Side-chain swaps in a nanobody against a Burkholderia oxidoreductase

The target was an SDR family NAD(P)-dependent oxidoreductase from Burkholderia ubonensis.

Target sequence: MAPLVADLAVPEQVEAIVRTLAARFPTVDAIVNAAGGHVLRQSPPDAYADCLAGVARRWTDNFRKNTLSAVLLTEALLPHLRQPGGRIVFLSSIAAFRGSGVGCYGASKAALHPYTADLAKALGPKGVTVNTVAPGFVADTAFFGAALSDVQRKDKVAESLNGRAGTPDDIANTIGWLASPDALHVTGQVIQVNGGAERSR

Starting nanobody, numbered sequentially along the chain: QVQLVESGGGLVQAGGTLKLSCAASGSIFNLDMMAWYRQAPGKQRELVASINSDGKTYYADSVKGRFTISKDNAENTLYLRMNSLKPEDTAVYYCKAFQLVGDTEYGYWGQGTQVTVSS

A model of the two together, with the target as the first chain:
């Protein structure tokens, strides 16, 4: 299947891709909201003006990229979601629990936690589960270890109780489990996947 | 722990050229974005130019076509080549680096270097 390209924070573009998707696939079994990211890597270079307007821009851009995009896609797909048996998974972050340096990224991910609870409450009677996965440090497989200094690597590894950074497969395996029949009684939850770097919530 | 040291400032006549350098030291392998800011007396600090990890650049309208930002990833050094300098370019120029370590953003400022353009 060819990828569908849209700015998920623009309602009209989300509606367009959902219309295309629904024409080919009338029922959706699972919604995995993995789009997003830290605006520093994807933002316009001028987003970091050193003033209140720049602060407002950074916070707005993070919520748009990480919160609004997930909400719009999910809301647009709800009418097509299998009931019973549908699954919704959001991606949060360890930063939602302990901050992201300047606050805005972590806050934008944390906003998904109460949305998870609200959707689980509304959709649970319809046989749908709704959960959030909160990864810790996940090494880029193309640049694992090479992207960090020895000190930074040791610090990140020391955060995990099992002595290693996470991998994309570590996260994918938890998402796969949440989307499977084996997780039917798991809903409304924020599940941290970080090797023990952050505990309890 | 990360230090940014600017150099290359000084006094130059209008129409002249300067090249600023910003050397990053400490435990930095990758910088996600680097930028030059400037602050003239009595004015707000403004973004002059920036470059992200992919090499994509931004220039303020007041310097576009005259200034060139570049970086040397092997040396963790940021450059600003300033051509056709004008008296209004007089300011303290600051280097700023942005780094993501996992999901945590860190920002680092240099102490600044003075550029004075005489008419």
């Amino acid at each position: 299947m060819a990828p569908l390209v849209a700015d998920l924070a623009v309602p009209e573009q989300v509606e367009a891709i959902v219309r295309t998707l629904a024409a080919r696939f009338p029922t959706v079994d699972a919604i995995v909201n993995a789009a997003g990211g830290h605006v520093l890597r994807q933002s316009p270079p001028d987003a970091y003006a050193d003033c209140l307007a720049g602060v407002a821009r950074r916070w707005t851009d993070n919520f748009r990229k990480n919160t609004l995009s997930a909400v719009l896609l999910t809301e647009a797909l709800l009418p097509h979601l299998r009931q019973p048996g549908g699954r919704i998974v959001f991606l949060s972050s360890i930063a939602a629990f302990r901050g992201s340096g300047v606050g805005c990224y972590g806050a934008s991910k944390a906003a998904l936690h109460p949305y998870t609870a609200d959707l689980a409450k509304a959709l649970g009677p319809k046989g749908v589960t709704v959960n959030t996965v909160a990864p810790g440090f996940v090494a880029d497989t193309a640049f694992f270890g090479a992207a960090l200094s020895d000190v930074q690597r040791k610090d990140k590894v020391a955060e995990s109780l099992n002595g290693r950074a996470g991998t994309p497969d570590d996260i994918a395996n938890t998402i796969g489990w949440l989307a499977s029949p084996d997780a039917l009684h798991v809903t409304g939850q924020v599940i941290q996947v970080n090797g023990g770097a952050e505990r309890s919530r | 722990q990360v230090q940014l040291v600017e150099s290359g400032g000084g006094l130059v006549q209008a129409g002249g050229t300067l090249k600023l350098s910003c050397a990053a030291s400490g435990s930095i392998f990758n910088l996600d974005m680097m930028a030059w800011y400037r602050q003239a007396p009595g004015k707000q600090r403004e973004l002059v130019a920036s470059i992200n990890s992919d090499g994509k650049t931004y220039y303020a309208d007041s310097v576009k076509g005259r200034f060139t930002i570049s970086k040397d990833n092997a040396e963790n050094t940021l450059y600003l080549r300033m051509n056709s300098l004008k008296p209004e370019d007089t300011a303290v120029y600051y280097c700023k680096a942005f780094q993501l370590v996992g999901d945590t953003e860190y920002g680092y400022w240099g102490q600044g270097t003075q550029v004075t353009v005489s008419s």

All structures and outcomes here were computed, and none has been tested in the laboratory.

Trial 1 made two CDR3 swaps, G102→S and D103→N, in the starting design, which served as the parent, meaning the best design so far. G102 had grazed target R41, F137 and K156, while D103 hydrogen-bonded to target S93 and lay against Y105. The pair was predicted to impair binding and was dropped. The variant had no reliable placement on the target, so either the added bulk or the lost charge could have been responsible.

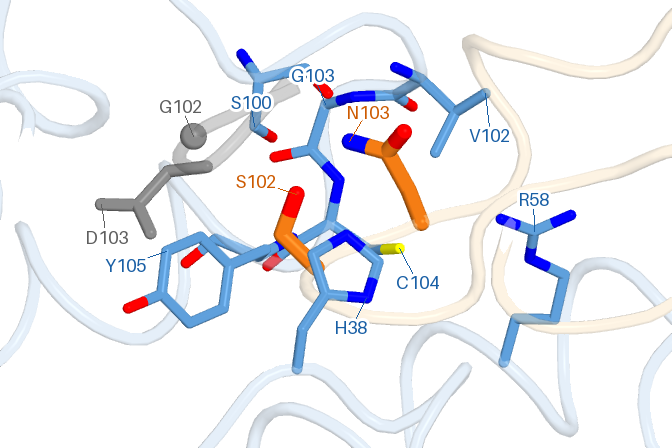
G102→S and D103→N near target H38, S100 and Y105, with old side chains gray, new ones orange and target residues blue. Only one of the repeated predictions is pictured each time, with dashes for its possible hydrogen bonds; the discussion ignores those that don't recur across predictions.

Trial 2 combined D32→N in CDR1 with F98→Q in CDR3. D32 had touched target L40 and formed a salt bridge with R41, and F98 had rested against target L40 and Y48. The calculation favored the variant, which became the parent. Q98 kept the contact with target L40, whereas N32 only brushed that leucine and lost the salt bridge. Binder S50 and K56 gained contacts with target P45, suggesting that this target loop had settled differently against the nanobody.

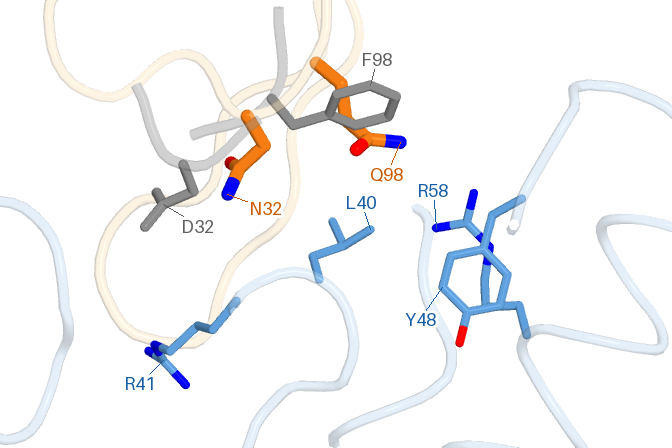
D32→N and F98→Q beside target L40, R41, Y48 and R58.

Trial 3 introduced T104→K and E105→H in CDR3. T104 had touched target S100. E105 had formed a salt bridge with target R58, touched L40 and V102, and shared backbone hydrogen bonds with S100 and V102. These swaps were predicted to impair binding severely, and the parent stayed. No dependable pose emerged, but removing an acid and adding a base near an arginine plausibly spoiled the charge match.

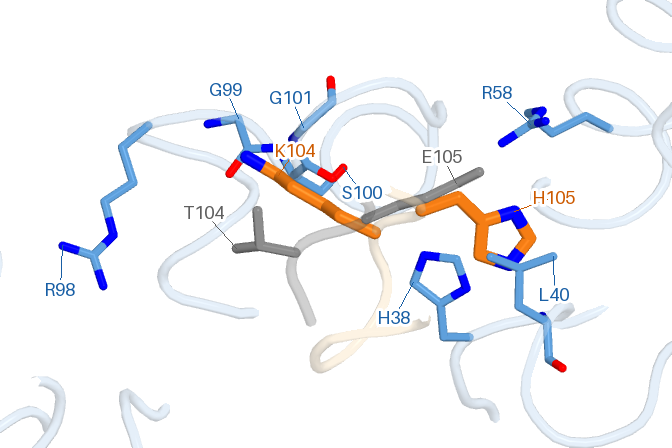
T104→K and E105→H among target L40, R58 and S100.

Trial 4 made the single swap Q98→F, replacing a glutamine that lay against target L40. It was strongly disfavored by the calculation and was discarded. Although the variant could not be placed with confidence, the comparison isolated position 98: with binder N32 present, glutamine was much preferred. Perhaps a flexible polar side chain fitted beside the target loop more easily than a rigid ring.

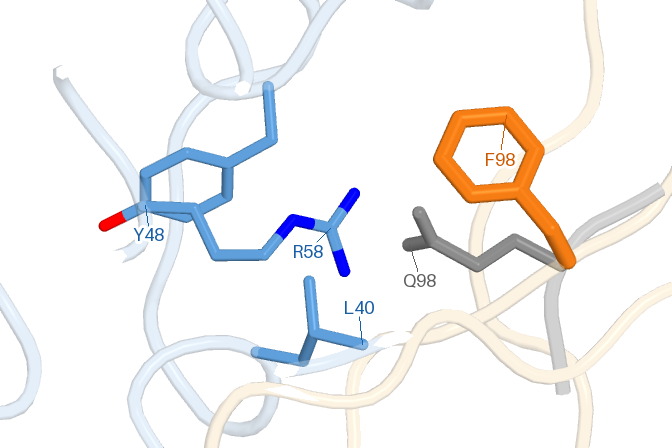
Q98→F next to target L40, Y48 and R58.

Trial 5 tested N32→D alone, where the asparagine had only skimmed target L40. This was predicted to improve binding and was carried forward. D32 sat more firmly against target L40, and binder M33 gained contacts with target L40 and A47, although binder G102 and D103 lost their bonds to target R41. An acid may have suited the neighborhood of that arginine, but D32 showed no salt bridge at this stage. The parent now differed from the start only by F98→Q, identifying that swap as the useful half of trial 2.

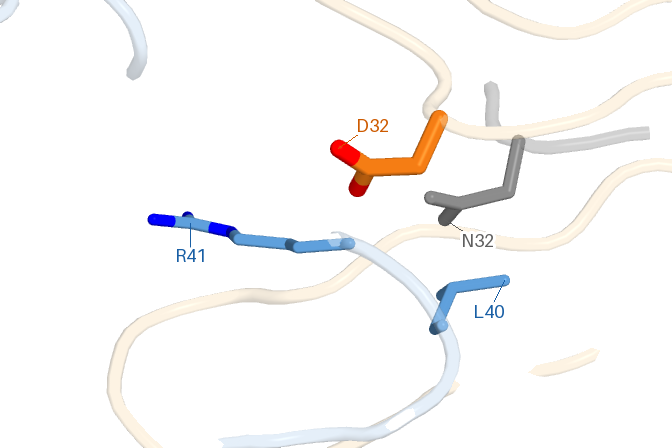
N32→D beside target L40 and R41.

Trial 6 paired F29→Y in CDR1 with L100→F in CDR3. F29 had leaned on target L148, and L100 on target H38 and R41. The calculation heavily disfavored the pair, leaving the parent unchanged. Both side chains had grown, so crowding was a possible cause, but there was no trustworthy pose to show it.

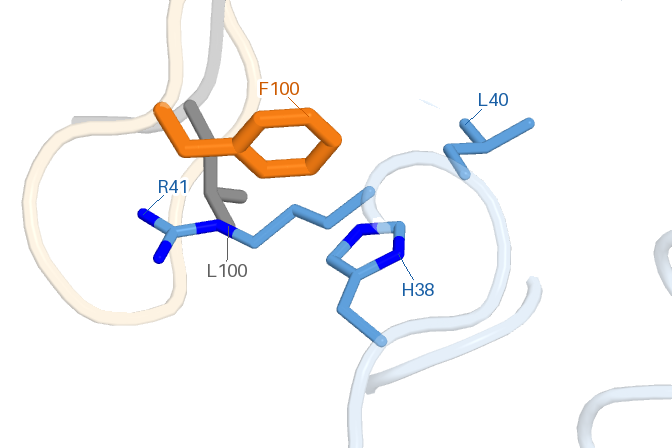
L100→F with target H38, L40 and R41.

Trial 7 tried K56→S in CDR2 together with L100→I. K56 had contacted target P45, and L100 still lay against target H38 and R41. Predicted binding was essentially unchanged, so neither swap was kept. S56 still reached the proline, while I100 held the leucine's contacts and added target L40 and a backbone hydrogen bond to R41. Binder M33, however, lost target L40 and A47, so gains and losses may have cancelled.

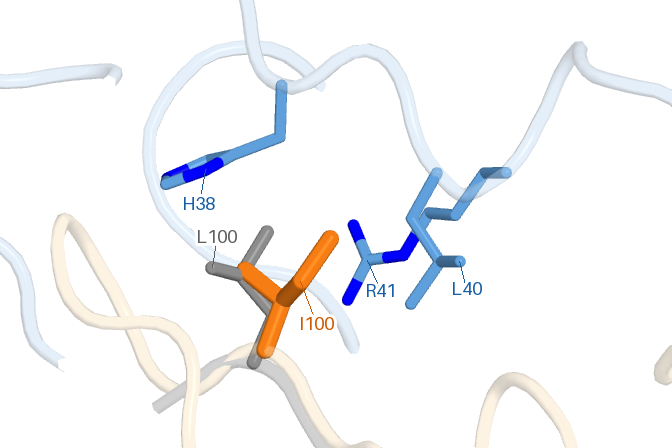
L100→I against target H38, L40 and R41.

Trial 8 joined L100→I to M33→Q in CDR1. The leucine had touched target H38 and R41, and the methionine target L40 and A47. This combination was favored by the calculation and became the parent. I100 made the same contacts as in trial 7, and Q33 lay against target P45 and hydrogen-bonded to its backbone. An amide can donate a hydrogen bond where methionine cannot, which may explain the gain, although neither swap was tested alone.

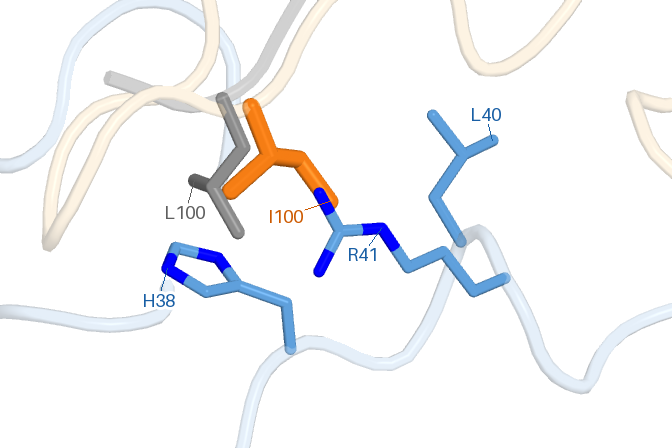
L100→I alongside target H38, L40 and R41.

Trial 9 made Y58→N in CDR2 and I100→L. Y58 had covered target P45 and D46, and I100 had spanned target H38, L40 and R41. The swaps were predicted to impair binding greatly and were set aside. The variant's position was uncertain. Aromatic rings often stack well on proline, so losing the tyrosine may have mattered, as may the altered branching at position 100.

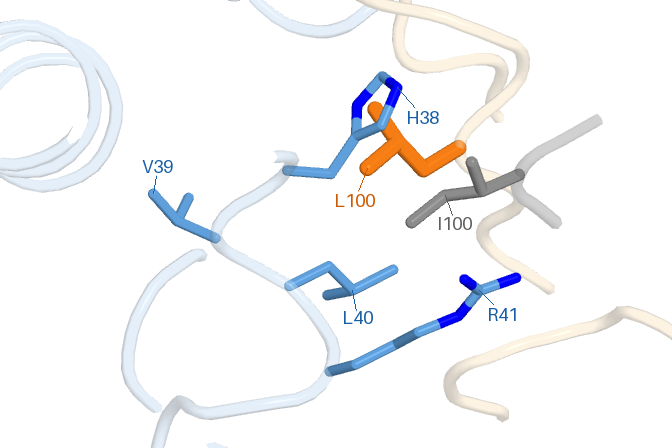
I100→L near target H38, V39, L40 and R41.

Trial 10 changed two CDR2 residues, K56→W and Y58→V. Both had touched target P45, and the tyrosine also reached D46. The calculation strongly disfavored the variant, and the parent stood. Yet W56 contacted target P44 and P45, and V58 retained both of the tyrosine's partners. The contacts did not explain the result, though valine probably covered less surface than the ring.

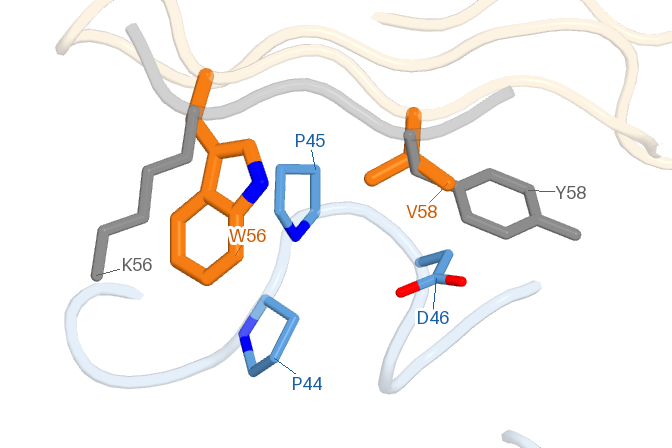
K56→W and Y58→V by target P44, P45 and D46.

Trial 11 combined I100→L with E105→L. I100 had lain along target H38, L40 and R41, while E105 had paired with target R58 and contacted L40, S100 and V102. A large impairment of binding was predicted, and both swaps were dropped. No convincing pose was found. As in trial 3, the acid facing target R58 had been removed, a plausible shared cause, though each trial included another swap.

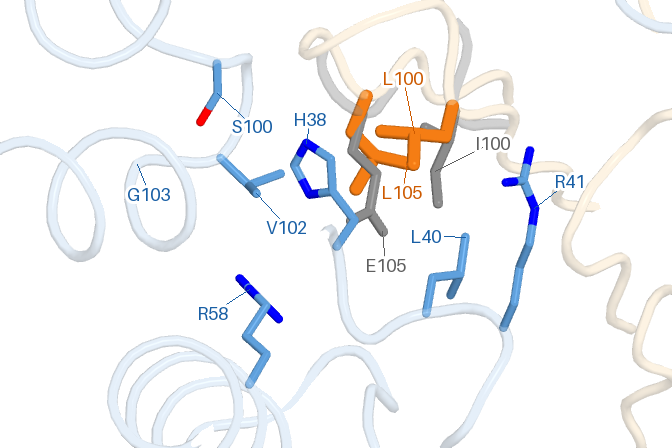
I100→L and E105→L among target H38, L40, R58 and V102.

Trial 12 tested G102→T alone, at a glycine whose backbone had hydrogen-bonded to target H38. It was sharply disfavored by the calculation and was not kept. The variant lacked a reliable pose, as had the serine variant of trial 1. This part of CDR3 probably had little room for a side chain, or needed a backbone shape that glycine adopts most easily.

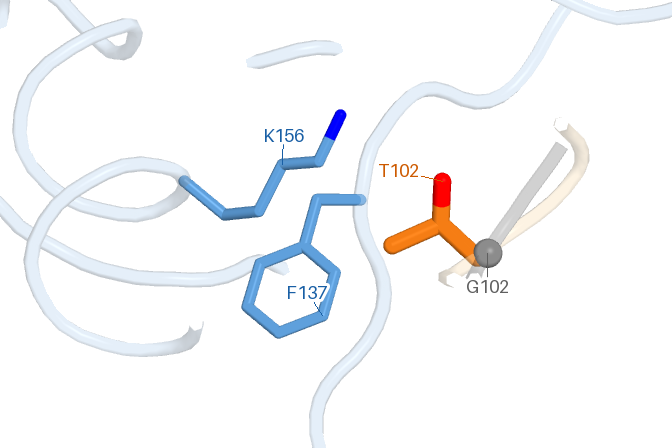
G102→T near target F137 and K156.

Trial 13 brought together Y58→T and D103→I. Y58 had rested on target P45 and D46, and D103 had bonded to target S93 and touched Y105. The pair was predicted to impair binding substantially, so the parent remained. The new contacts could not be established. Losing the ring, putting a hydrophobic group in a polar site, or both could have accounted for the result.

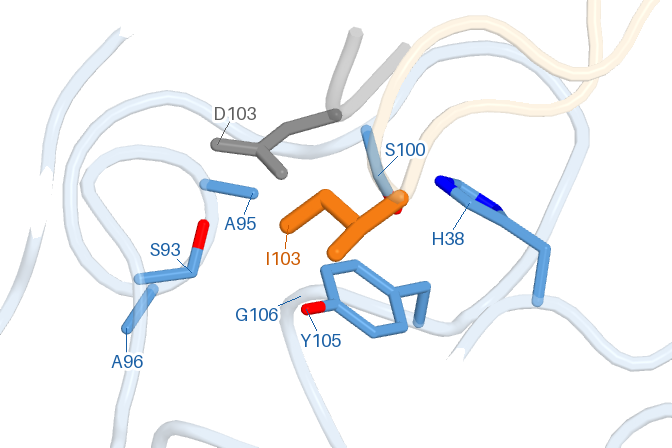
D103→I with target S93, A95 and Y105.

Trial 14 made F29→S and Q98→I, at residues that had touched target S149 and L40, respectively. The calculation disfavored these swaps, and neither was retained. S29 made no lasting target contact, while I98 still met target L40. Binder Q33 and S50 also lost packing against target P45, and binder E105 against target L40, suggesting a looser fit beyond the swapped positions.

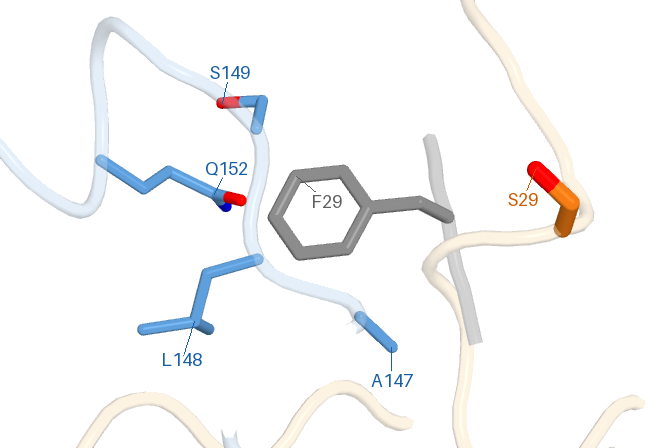
F29→S beside target A147, L148, S149 and Q152.

Trial 15 paired K56→S with D103→E. K56 had lain against target P45, and D103 had engaged target S93 and Y105. The variant was predicted to improve binding and became the parent. S56 only grazed the proline, while E103 lay against target I94 and A95 and formed a salt bridge with K156, despite the like charge of target E159 nearby. Glutamate's extra methylene probably supplied the necessary reach, although its contribution was not separated from that of S56.

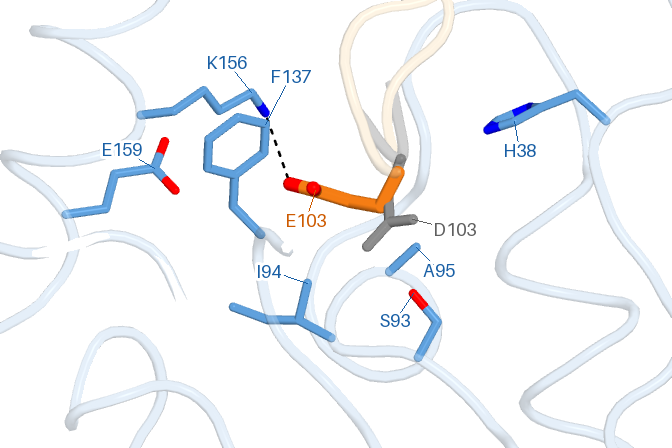
D103→E among target S93, I94, A95, K156 and E159.

Trial 16 introduced D32→N and Q33→Y in CDR1. In this parent D32 had formed a salt bridge with target R41, while Q33 touched target L40 and hydrogen-bonded to the P45 backbone. The calculation strongly disfavored the pair, which was discarded. No pose was dependable, but the result agreed with the preference for aspartate in trial 5, and the bulky tyrosine may also have disrupted the backbone bond.

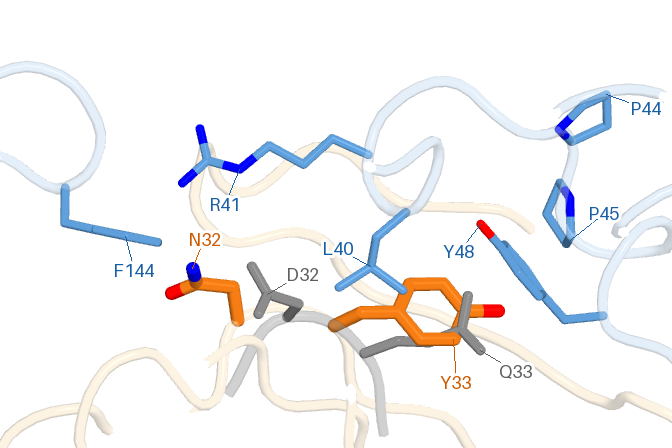
D32→N and Q33→Y near target L40, R41 and P45.

The best design overall came from trial 15 and carried M33→Q, K56→S, F98→Q, L100→I and D103→E. It was predicted to bind far better than the start, with a confidently modelled interface.

Final sequence: QVQLVESGGGLVQAGGTLKLSCAASGSIFNLDQMAWYRQAPGKQRELVASINSDGSTYYADSVKGRFTISKDNAENTLYLRMNSLKPEDTAVYYCKAQQIVGETEYGYWGQGTQVTVSS

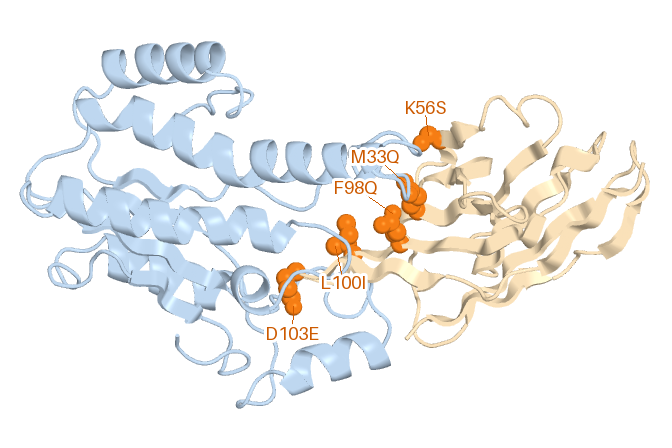
The final complex, with the target pale blue, the binder pale orange and side chains that differ from the start as orange spheres.

Overall, the predictions favored a binder that followed the target loop from H38 to D50 closely. On the binder this meant glutamine at 98 against target L40, isoleucine at 100 across target H38, L40 and R41, and an amide at 33 and an aromatic ring at 58 for target P45. Framework Y37 and R45, never varied, held target D50, and binder F29 covered target A147 and S149. The predictions also favored acids facing the target's basic residues: binder D32 for target R41, binder E103 for target K156, and binder E105 for target R58.

Single swaps argued against phenylalanine at binder position 98, asparagine at 32 and threonine in place of G102. Less directly, paired swaps suggested avoiding an uncharged residue at 103 or 105, a small one at 58, a ring at 33 or 100, and the replacement of F29.